Side chains at the interface of a nanobody and a Streptomyces peptidase inhibitor

A tyrosine on a strand near the target's C-terminus is the landmark of this binding site. Around it lie a phenylalanine, a loop proline and, further along the surface, several acidic side chains. The target is a Streptomyces protein of peptidase inhibitor family I36, and the binder is a 116-residue nanobody.

Target sequence: MNRWATLAAAGAAALTSVFAFSGTASAANGVCSVQETCFYFNSNTSGSMIDYEGDQYTHHDDYFITSGSGQNQVVGNNAASLFCNMGPLFTCKTYFNSGYSGDSFKTLGGKRVNLPSWLKNNNASSESYYSGGCSGPGC

Starting nanobody: EVQLVESGGGQVETGGSLRLSCQASGSISRLSVLAWFRQRPGKEREFVALIPISDDYTHYGSSVKGRFTISRDNAKSTVYLQMNSLKPEDTAVYYCYAWKVRIFSWGQGTQVTVSS

Structure prediction before any mutation:
């Protein structure tokens, strides 16, 4: 259970959420929600999954969490596909090395894709951002 | 991190209008984009509209295009969603969303109910 998503005192007033709760990153909960990037163990968004809200400096300290092939295996170097469940004009970017480095592959918001052969099982970090559009390899 | 507070939700009849507001903490001039999303009963949260800070190119979900208008007032650090020609299927919790480089924020949501 993700308890730190509700960090501050649980004020019930209509405005208490303004001060305590906005913007805390959620721990992965196994549901690929809007504005998340979700990585899958198998191609075609199949197998066990992890959902990421925001940037992931390294995939090597995370594990696939949903039931299915690959559950509880490390995400780093073990993903085959992703769902960039971001809004239009947002982009997900997946990197070969941790720390947002090495060769990268872009996926436009709304797209489900298989990672290209050079990145399949070689994924190490990812970010998502408002890009205004997507061009280049992977778009 | 930007704090977001939505207001302006409520009940309205089919064909009616509502204007939602979202007050951001601090200046919005350093943000990249502001947006509205919604969650209809029994559905996943979905995109409604966005407005970039750097230009006026707005973007809309297909189900609301032509009926909804997103706008902003930088001096008030506020983004608006003008909702016209409302339909029962527009009934949802509406969420404000802000993006700044590597940081994002959601508001807590405001309920919009459209009666038939």
């Amino acid at each position: 259970m993700n308890r730190w998503a509700t960090l501050a005192a649980a004020g019930a007033a209509a405005l208490t959420s303004v001060f305590a709760f906005s913007g805390t990153a959620s721990a992965a909960n196994g549901v690929c929600s809007v504005q998340e990037t979700c990585f899958y163990f198998n191609s075609n968004t199949s197998g066990s999954m992890i959902d990421y809200e925001g940037d992931q400096y390294t995939h090597h300290d995370d594990y696939f969490i949903t039931s299915g092939s690959g559950q509880n295996q490390v995400v780093g170097n073990n993903a085959a596909s992703l769902f960039c469940n971001m809004g239009p004009l947002f982009t997900c970017k997946t990197y070969f090395n941790s720390g947002y480095s090495g060769d990268s592959f872009k996926t436009l918001g709304g797209k489900r894709v298989n990672l290209p052969s050079w990145l399949k099982n070689n994924n190490a970090s990812s970010e998502s951002y408002y890009s205004g559009g997507c061009s280049g390899p992977g778009c | 991190e930007v704090q977001l507070v939505e207001s302006g939700g409520g009940q309205v009849e089919t064909g009616g209008s509502l204007r939602l507001s979202c007050q951001a903490s601090g200046s919005i001039s350093r943000l990249s984009v502001l947006a509205w999303f919604r969650q209809r009963p029994g559905k996943e949260r979905e995109f409604v509209a966005l407005i970039p800070i750097s230009d006026d190119y707005t973007h809309y979900g297909s189900s609301v295009k032509g009926r909804f208008t997103i706008s902003r007032d930088n001096a008030k650090s506020t983004v608006y969603l003008q909702m016209n020609s409302l339909k029962p299927e527009d009934t949802a919790v509406y969420y404000c969303y802000a993006w700044k480089v590597r940081i994002f924020s959601w508001g807590q949501g405001t309920q919009v109910t459209v009666s038939s």

All structures and outcomes here are computed predictions about the interface, not measurements. Residues are numbered sequentially along each chain, not by an antibody scheme. Each step makes replacements in the working design, the best nanobody so far, and is compared with it.

1. Arg102 in the binder's CDR3 forms salt bridges with the target's Asp55 and Glu127 and rests against its Tyr100. What does R102A do? Result: Predicted binding is much weaker, and the model cannot place the nanobody with confidence. Alanine has neither the charge nor the reach to engage those carboxylates, which probably explains the loss.

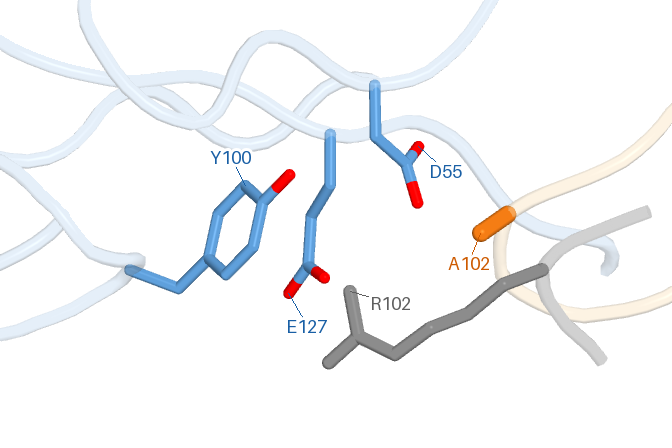
R102A is shown near Asp55, Tyr100 and Glu127, with the old side chain gray, the new one orange and target residues blue. Here and below, any dashes link polar atoms that lie close in one sampled model; a bond that most other predictions lack is treated as absent in the text.

2. The binder's Val33 in CDR1 touches target Tyr130, while its Tyr97 in CDR3 lies against target Gln35 and Phe90, hydrogen bonding to the glutamine. What if both change along with the salt-bridging arginine, in V33P+Y97L+R102G? Result: By the model, this variant is far less likely to bind, and no reliable pose emerges. Losing the arginine could be enough, given step 1, so the other replacements cannot be judged.

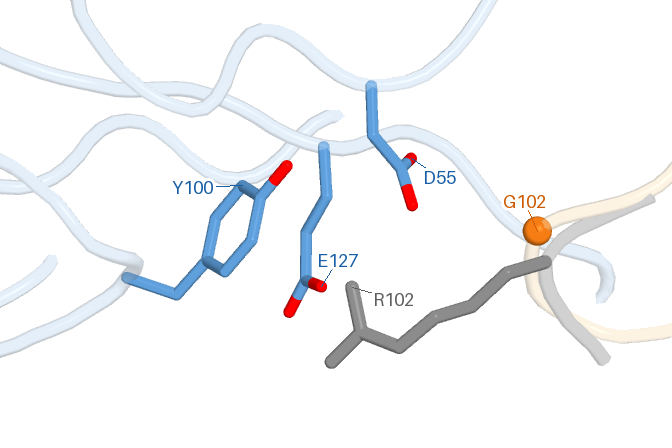
R102G is overlaid on the earlier pose beside target Asp55, Tyr100 and Glu127.

3. How does V33M alone fare, putting a longer, flexible side chain where valine meets target Tyr130? Result: Predicted binding is about the same, and valine stays. Met33 reaches both Phe90 and Tyr130 of the target, but the pose shifts and binder Tyr97 leaves Phe90. The gain and loss may offset each other.

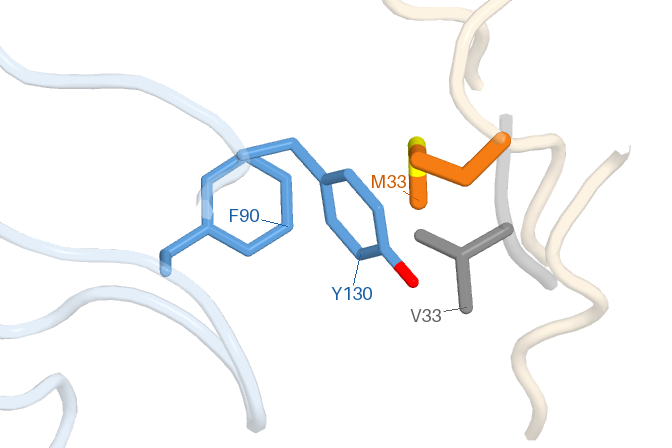
V33M appears with target Phe90 and Tyr130.

4. Trp99 in CDR3 spreads over the target's Phe90, Ser128, Tyr129 and Tyr130. What follows from W99K, which trades its rings for a charged chain? Result: Predicted binding is weaker, so the working design is unchanged. There is no dependable pose to inspect, but in this setting lysine plausibly fails to make up for the lost packing.

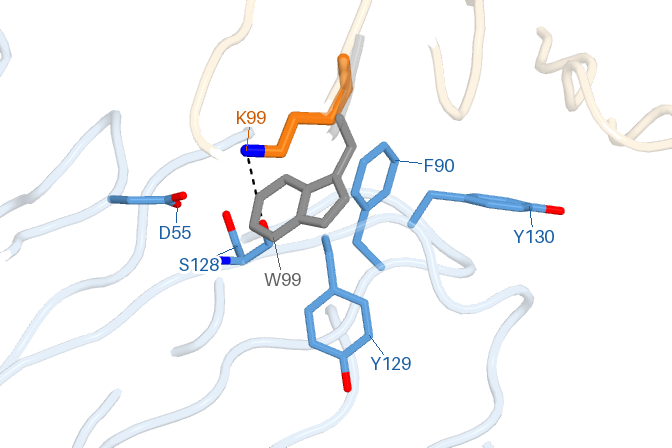
W99K is drawn among target Asp55, Phe90, Ser128, Tyr129 and Tyr130.

5. Ser32 in CDR1 only grazes target Tyr130, and neither Asp56 in CDR2 nor Ile103 in CDR3 keeps a consistent contact with the target. What comes of S32P+D56G+I103V? Result: Predicted binding is much stronger, and this becomes the working design. None of the new residues touches the target steadily. The pose moves, separating binder Tyr97 from target Phe90 and binder Trp99 from target Ser128, so the contacts do not explain the gain. Proline and glycine may reshape the loops, but no single replacement can take the credit.

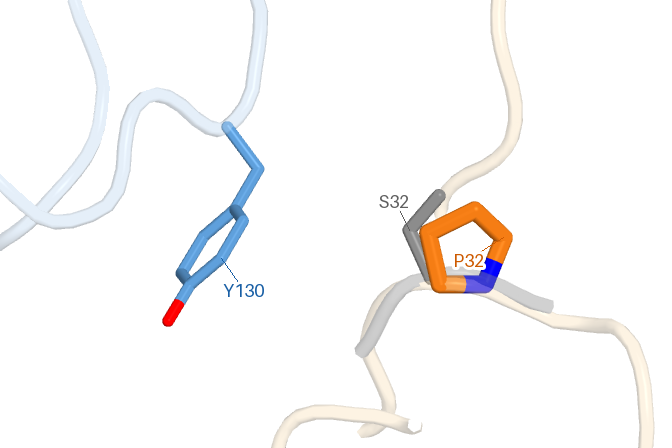
S32P is shown with target Tyr130.

6. The binder's Trp99 now lies against target Phe90, Tyr129 and Tyr130. What does W99K do in this background? Result: The nanobody is more likely to bind, by the model, and the replacement is carried forward. Lys99 forms a salt bridge with target Asp55 and a hydrogen bond to the backbone of target Ser128. Elsewhere on the binder, Pro32 meets target Tyr130, the Arg102 backbone hydrogen bonds to Asp55, and Tyr97 regains Phe90 while giving up its hydrogen bond to target Gln35. The contrast with step 4 suggests that the altered loops let lysine reach its polar partners.

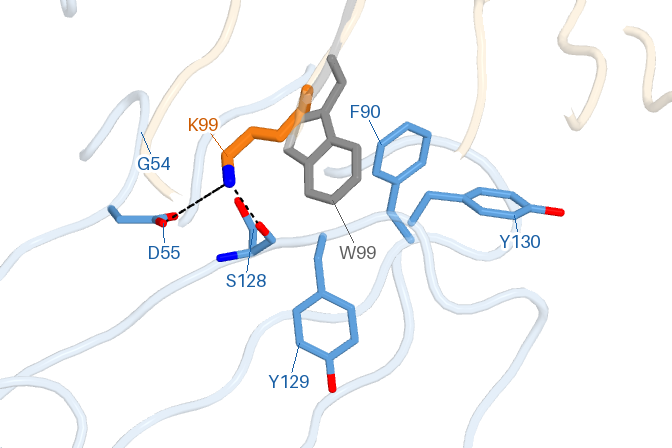
W99K appears with target Gly54, Asp55, Phe90 and Ser128 through Tyr130.

7. Leu50 in CDR2 sits against target Pro88 and Tyr130. In CDR3, Lys99 pairs with target Asp55, which Val101 just brushes. How does L50E+K99N+V101A compare? Result: Modelled binding is far weaker, with no trustworthy placement. A carboxylate on a nonpolar patch and the loss of lysine's charge are both plausible causes, and this step cannot separate them.

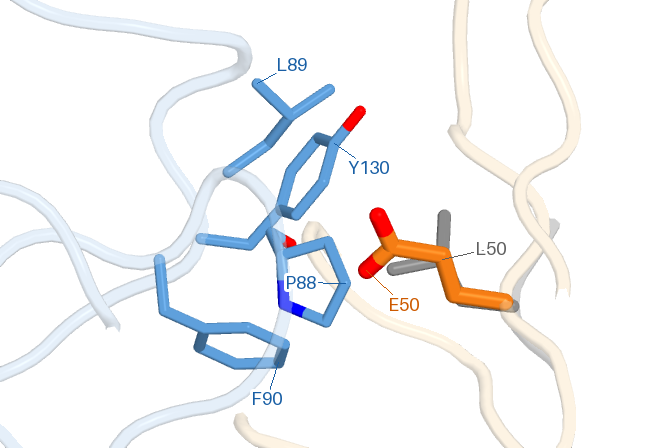
L50E is superimposed on the earlier pose near target Pro88, Leu89, Phe90 and Tyr130.

8. Phe104 in CDR3 covers the target's loop residues Thr24, Glu53 and Gly54. Binder Val33 touches target Phe90 and Tyr130, and binder Leu50 touches target Pro88 and Tyr130. What happens with V33L+L50D+F104P? Result: The model finds binding much less likely and settles on no clear pose. Aspartate may be unwelcome among the target's rings, and proline removes an aromatic surface while constraining the backbone. Any of the replacements could contribute.

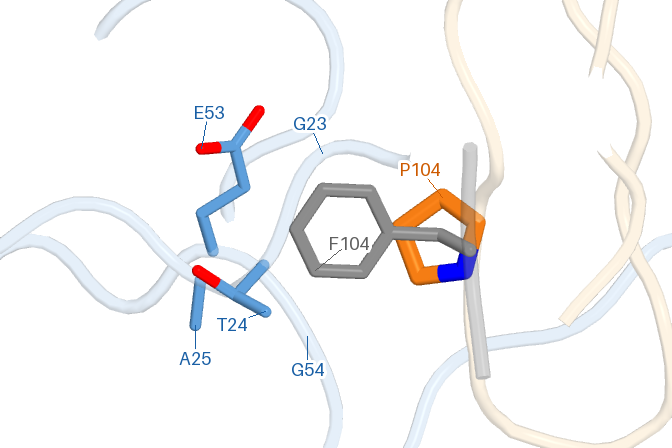
F104P is laid onto the earlier pose beside target Gly23, Thr24, Ala25, Glu53 and Gly54.

9. Leu34 in CDR1 has no lasting contact with the target. What is the effect of L34M? Result: Predicted binding is essentially unchanged, and leucine is retained. Methionine makes no steady contact either, although the pose shifts and binder Pro32 comes away from target Tyr130. A similar hydrophobic side chain seems to be tolerated here.

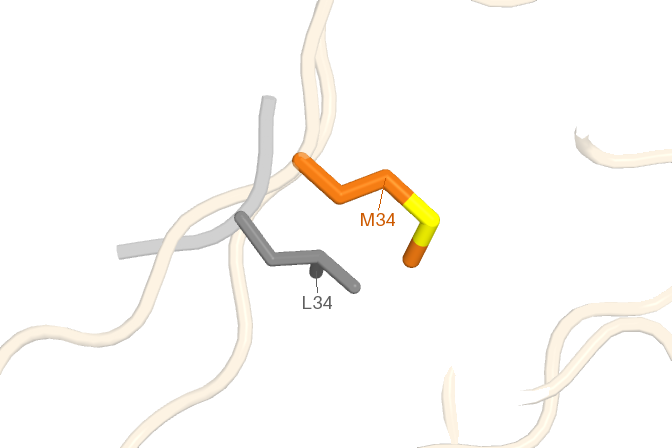
L34M is shown with no target residue close enough to draw.

10. What about F104T, which puts a small polar side chain where the binder's ring meets target Thr24, Glu53 and Gly54? Result: Much weaker binding is predicted, and the nanobody's position becomes uncertain. This isolates Phe104 as important, probably because its broad face covers a stretch of loop that threonine cannot span.

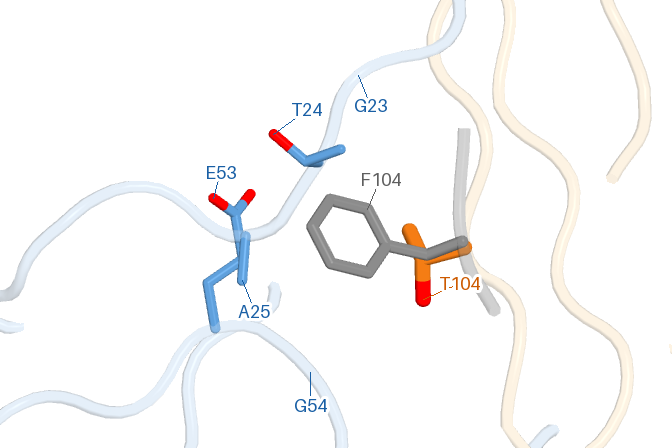
F104T is overlaid on the earlier pose with target Gly23, Thr24, Ala25, Glu53 and Gly54.

11. The binder's Pro32 and Val33 both touch target Tyr130, with the valine also on Phe90. Its Arg102 engages target Asp55, Tyr100 and Glu127. Where does P32Y+V33I+R102K lead? Result: The variant is far less likely to bind, by the model, and lacks a convincing pose. Lysine keeps the charge but not arginine's flat, hydrogen-bonding guanidinium group. That may matter, though crowding by the larger CDR1 residues is also possible.

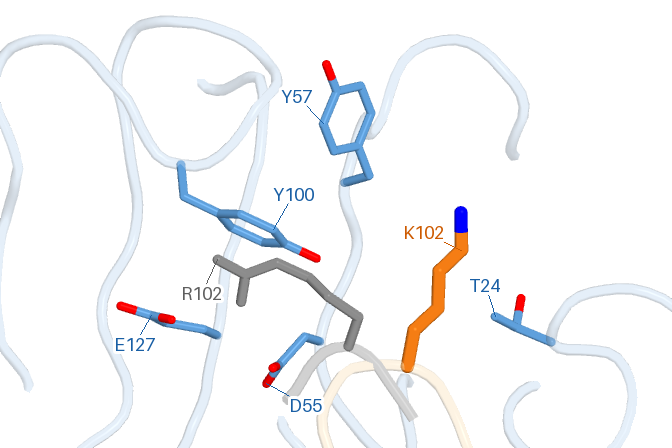
R102K is drawn near target Thr24, Asp55, Tyr57, Tyr100 and Glu127.

12. Binder Leu50 contacts target Pro88 and Tyr130, binder Tyr97 contacts target Gln35 and Phe90, and binder Phe104 lies over the loops around target Gly54. What does L50I+Y97P+F104V bring? Result: Computed binding is far weaker, and no arrangement of the complex is reliable. Removing both aromatic side chains is a likely cause, in keeping with step 10, but each replacement's share is unknown.

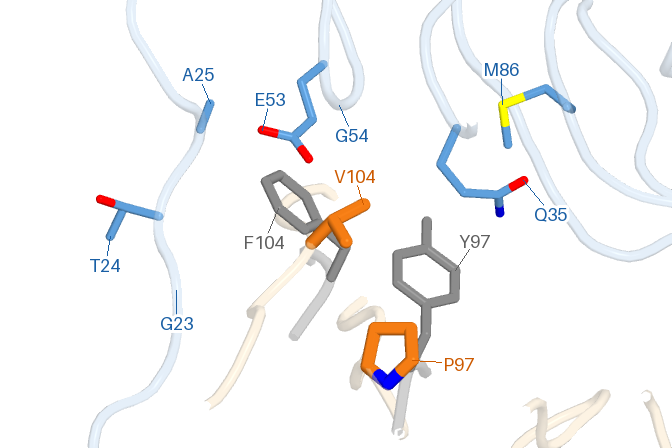
F104V and Y97P are placed on the earlier pose near target Thr24, Gln35, Glu53, Gly54 and Met86.

13. The binder's Lys99 and Arg102 both form salt bridges to target Asp55, with Val101 at the edge of contact. How does K99H+V101H+R102M turn out? Result: Binding becomes much less likely in the model, which offers no firm pose. Methionine is neutral and histidine mostly so, which probably leaves target Asp55 and Glu127 without charged partners.

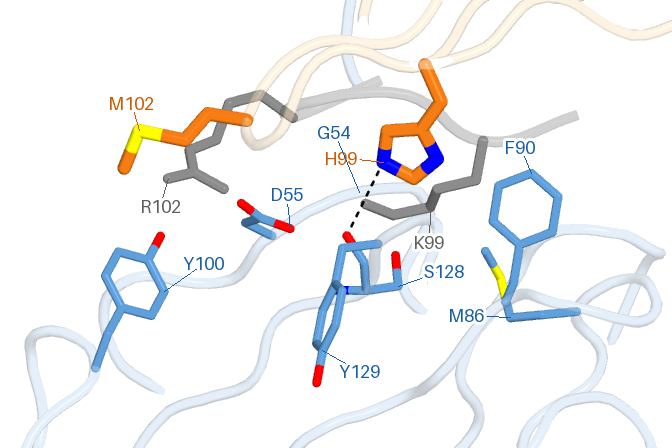
R102M and K99H appear with target Gly54, Asp55, Phe90, Tyr100 and Ser128.

14. Binder Val33 rests on target Phe90 and Tyr130, binder Arg102 pairs with target Asp55 and Glu127, and Ser105 in CDR3 has no regular partner. What is expected of V33R+R102Y+S105Y? Result: Predicted binding is far weaker, with the placement unresolved. The positive charge leaves an acidic site and appears where a nonpolar residue sat, and either change could be costly. The role of the new Tyr105 is unknown.

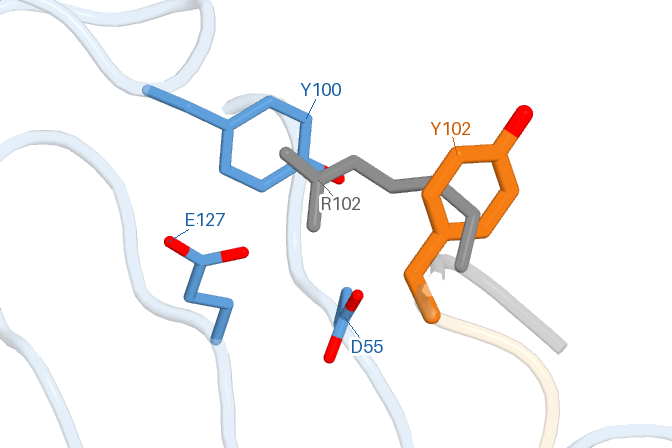
R102Y is superimposed on the earlier pose beside target Asp55, Tyr100 and Glu127.

15. The binder's Tyr97 leans on target Gln35 and Phe90. What does the smaller, more polar ring of Y97H do? Result: By the model, the nanobody is much less likely to bind. His97 touches Gln35 and hydrogen bonds to it, but misses Phe90. As the pose shifts, binder Pro32 loses target Tyr130, binder Phe104 loses target Glu53, and the Arg102 backbone loses its hydrogen bond to target Asp55. Since the Phe90 contact disappears without a net penalty in steps 3 and 5, tyrosine may matter more for seating the whole interface.

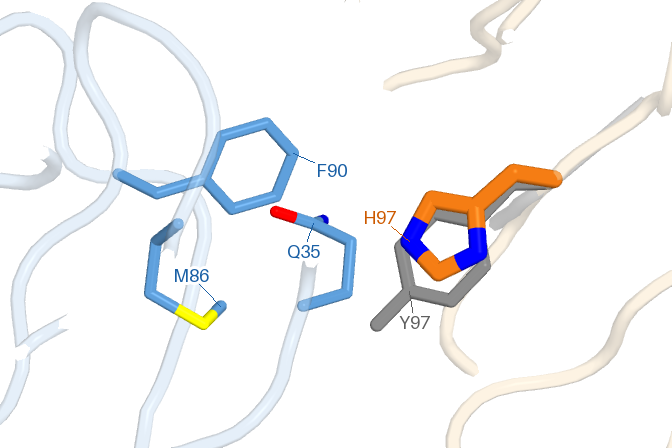
Y97H is shown with target Gln35, Met86 and Phe90.

16. Pro52 in CDR2 also adjoins target Tyr130. How does P52L fare? Result: Predicted binding is weaker, so proline stays. Leucine still touches the tyrosine, but the nanobody shifts and its Pro32 no longer does. The compact, rigid proline may help both loops fit around that ring.

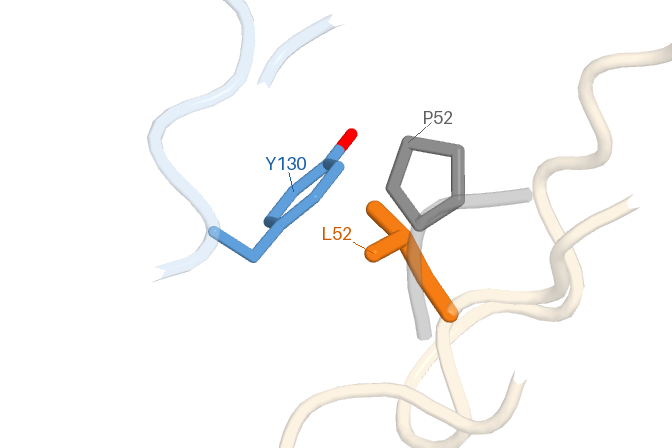
P52L is drawn beside target Tyr130.

17. The binder's Lys99 links to target Asp55 and the backbone of target Ser128. What happens with K99P? Result: The model predicts much weaker binding. Pro99 lies against target Phe90 but makes neither polar link, and in the shifted pose binder Arg102 also loses its salt bridge, backbone hydrogen bond and packing with Asp55. Beyond removing a charge, proline probably bends CDR3 away from that aspartate.

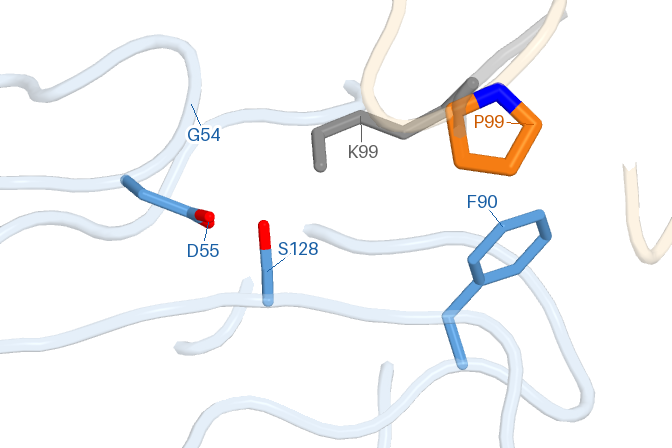
K99P appears with target Gly54, Asp55, Phe90 and Ser128.

The best design of the series is the working design from step 6, carrying S32P+D56G+W99K+I103V. Its predicted binding is much stronger than that of the start, and its interface is modelled with confidence.

Final nanobody: EVQLVESGGGQVETGGSLRLSCQASGSISRLPVLAWFRQRPGKEREFVALIPISDGYTHYGSSVKGRFTISRDNAKSTVYLQMNSLKPEDTAVYYCYAKKVRVFSWGQGTQVTVSS

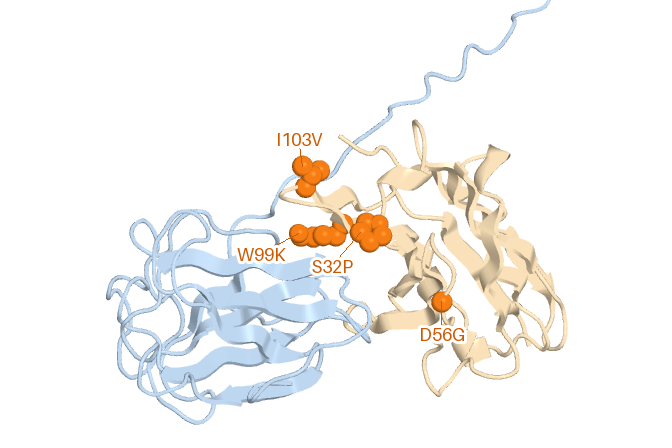
The whole final complex shows the target in pale blue, the binder in pale orange and the side chains that differ from the start as orange spheres.

For this target, the predictions favor positive charge in CDR3 facing the acidic patch: binder Arg102 against target Asp55 and Glu127, and binder Lys99 against Asp55 and the target's Ser128 backbone. Lysine outperforms tryptophan only in the background that has binder Pro32, Gly56 and Val103, so these are best kept as a set. The predictions also favor large aromatic rings, with binder Tyr97 on target Gln35 and Phe90 and binder Phe104 over target Thr24, Glu53 and Gly54.

Around target Tyr130, the favored binder surface is nonpolar: Pro32, Val33, Leu50 and Pro52, with methionine tolerated at 33 in the starting background. The binder's Phe37, Arg45, Phe47, His59 and Trp106 complete the modelled interface, though no step tests them. The predictions argue against shrinking the side chains at 97, 102 or 104, putting proline at 99, or putting leucine at 52. Charges at 33 or 50 also look unfavorable, but that evidence comes only from combined replacements.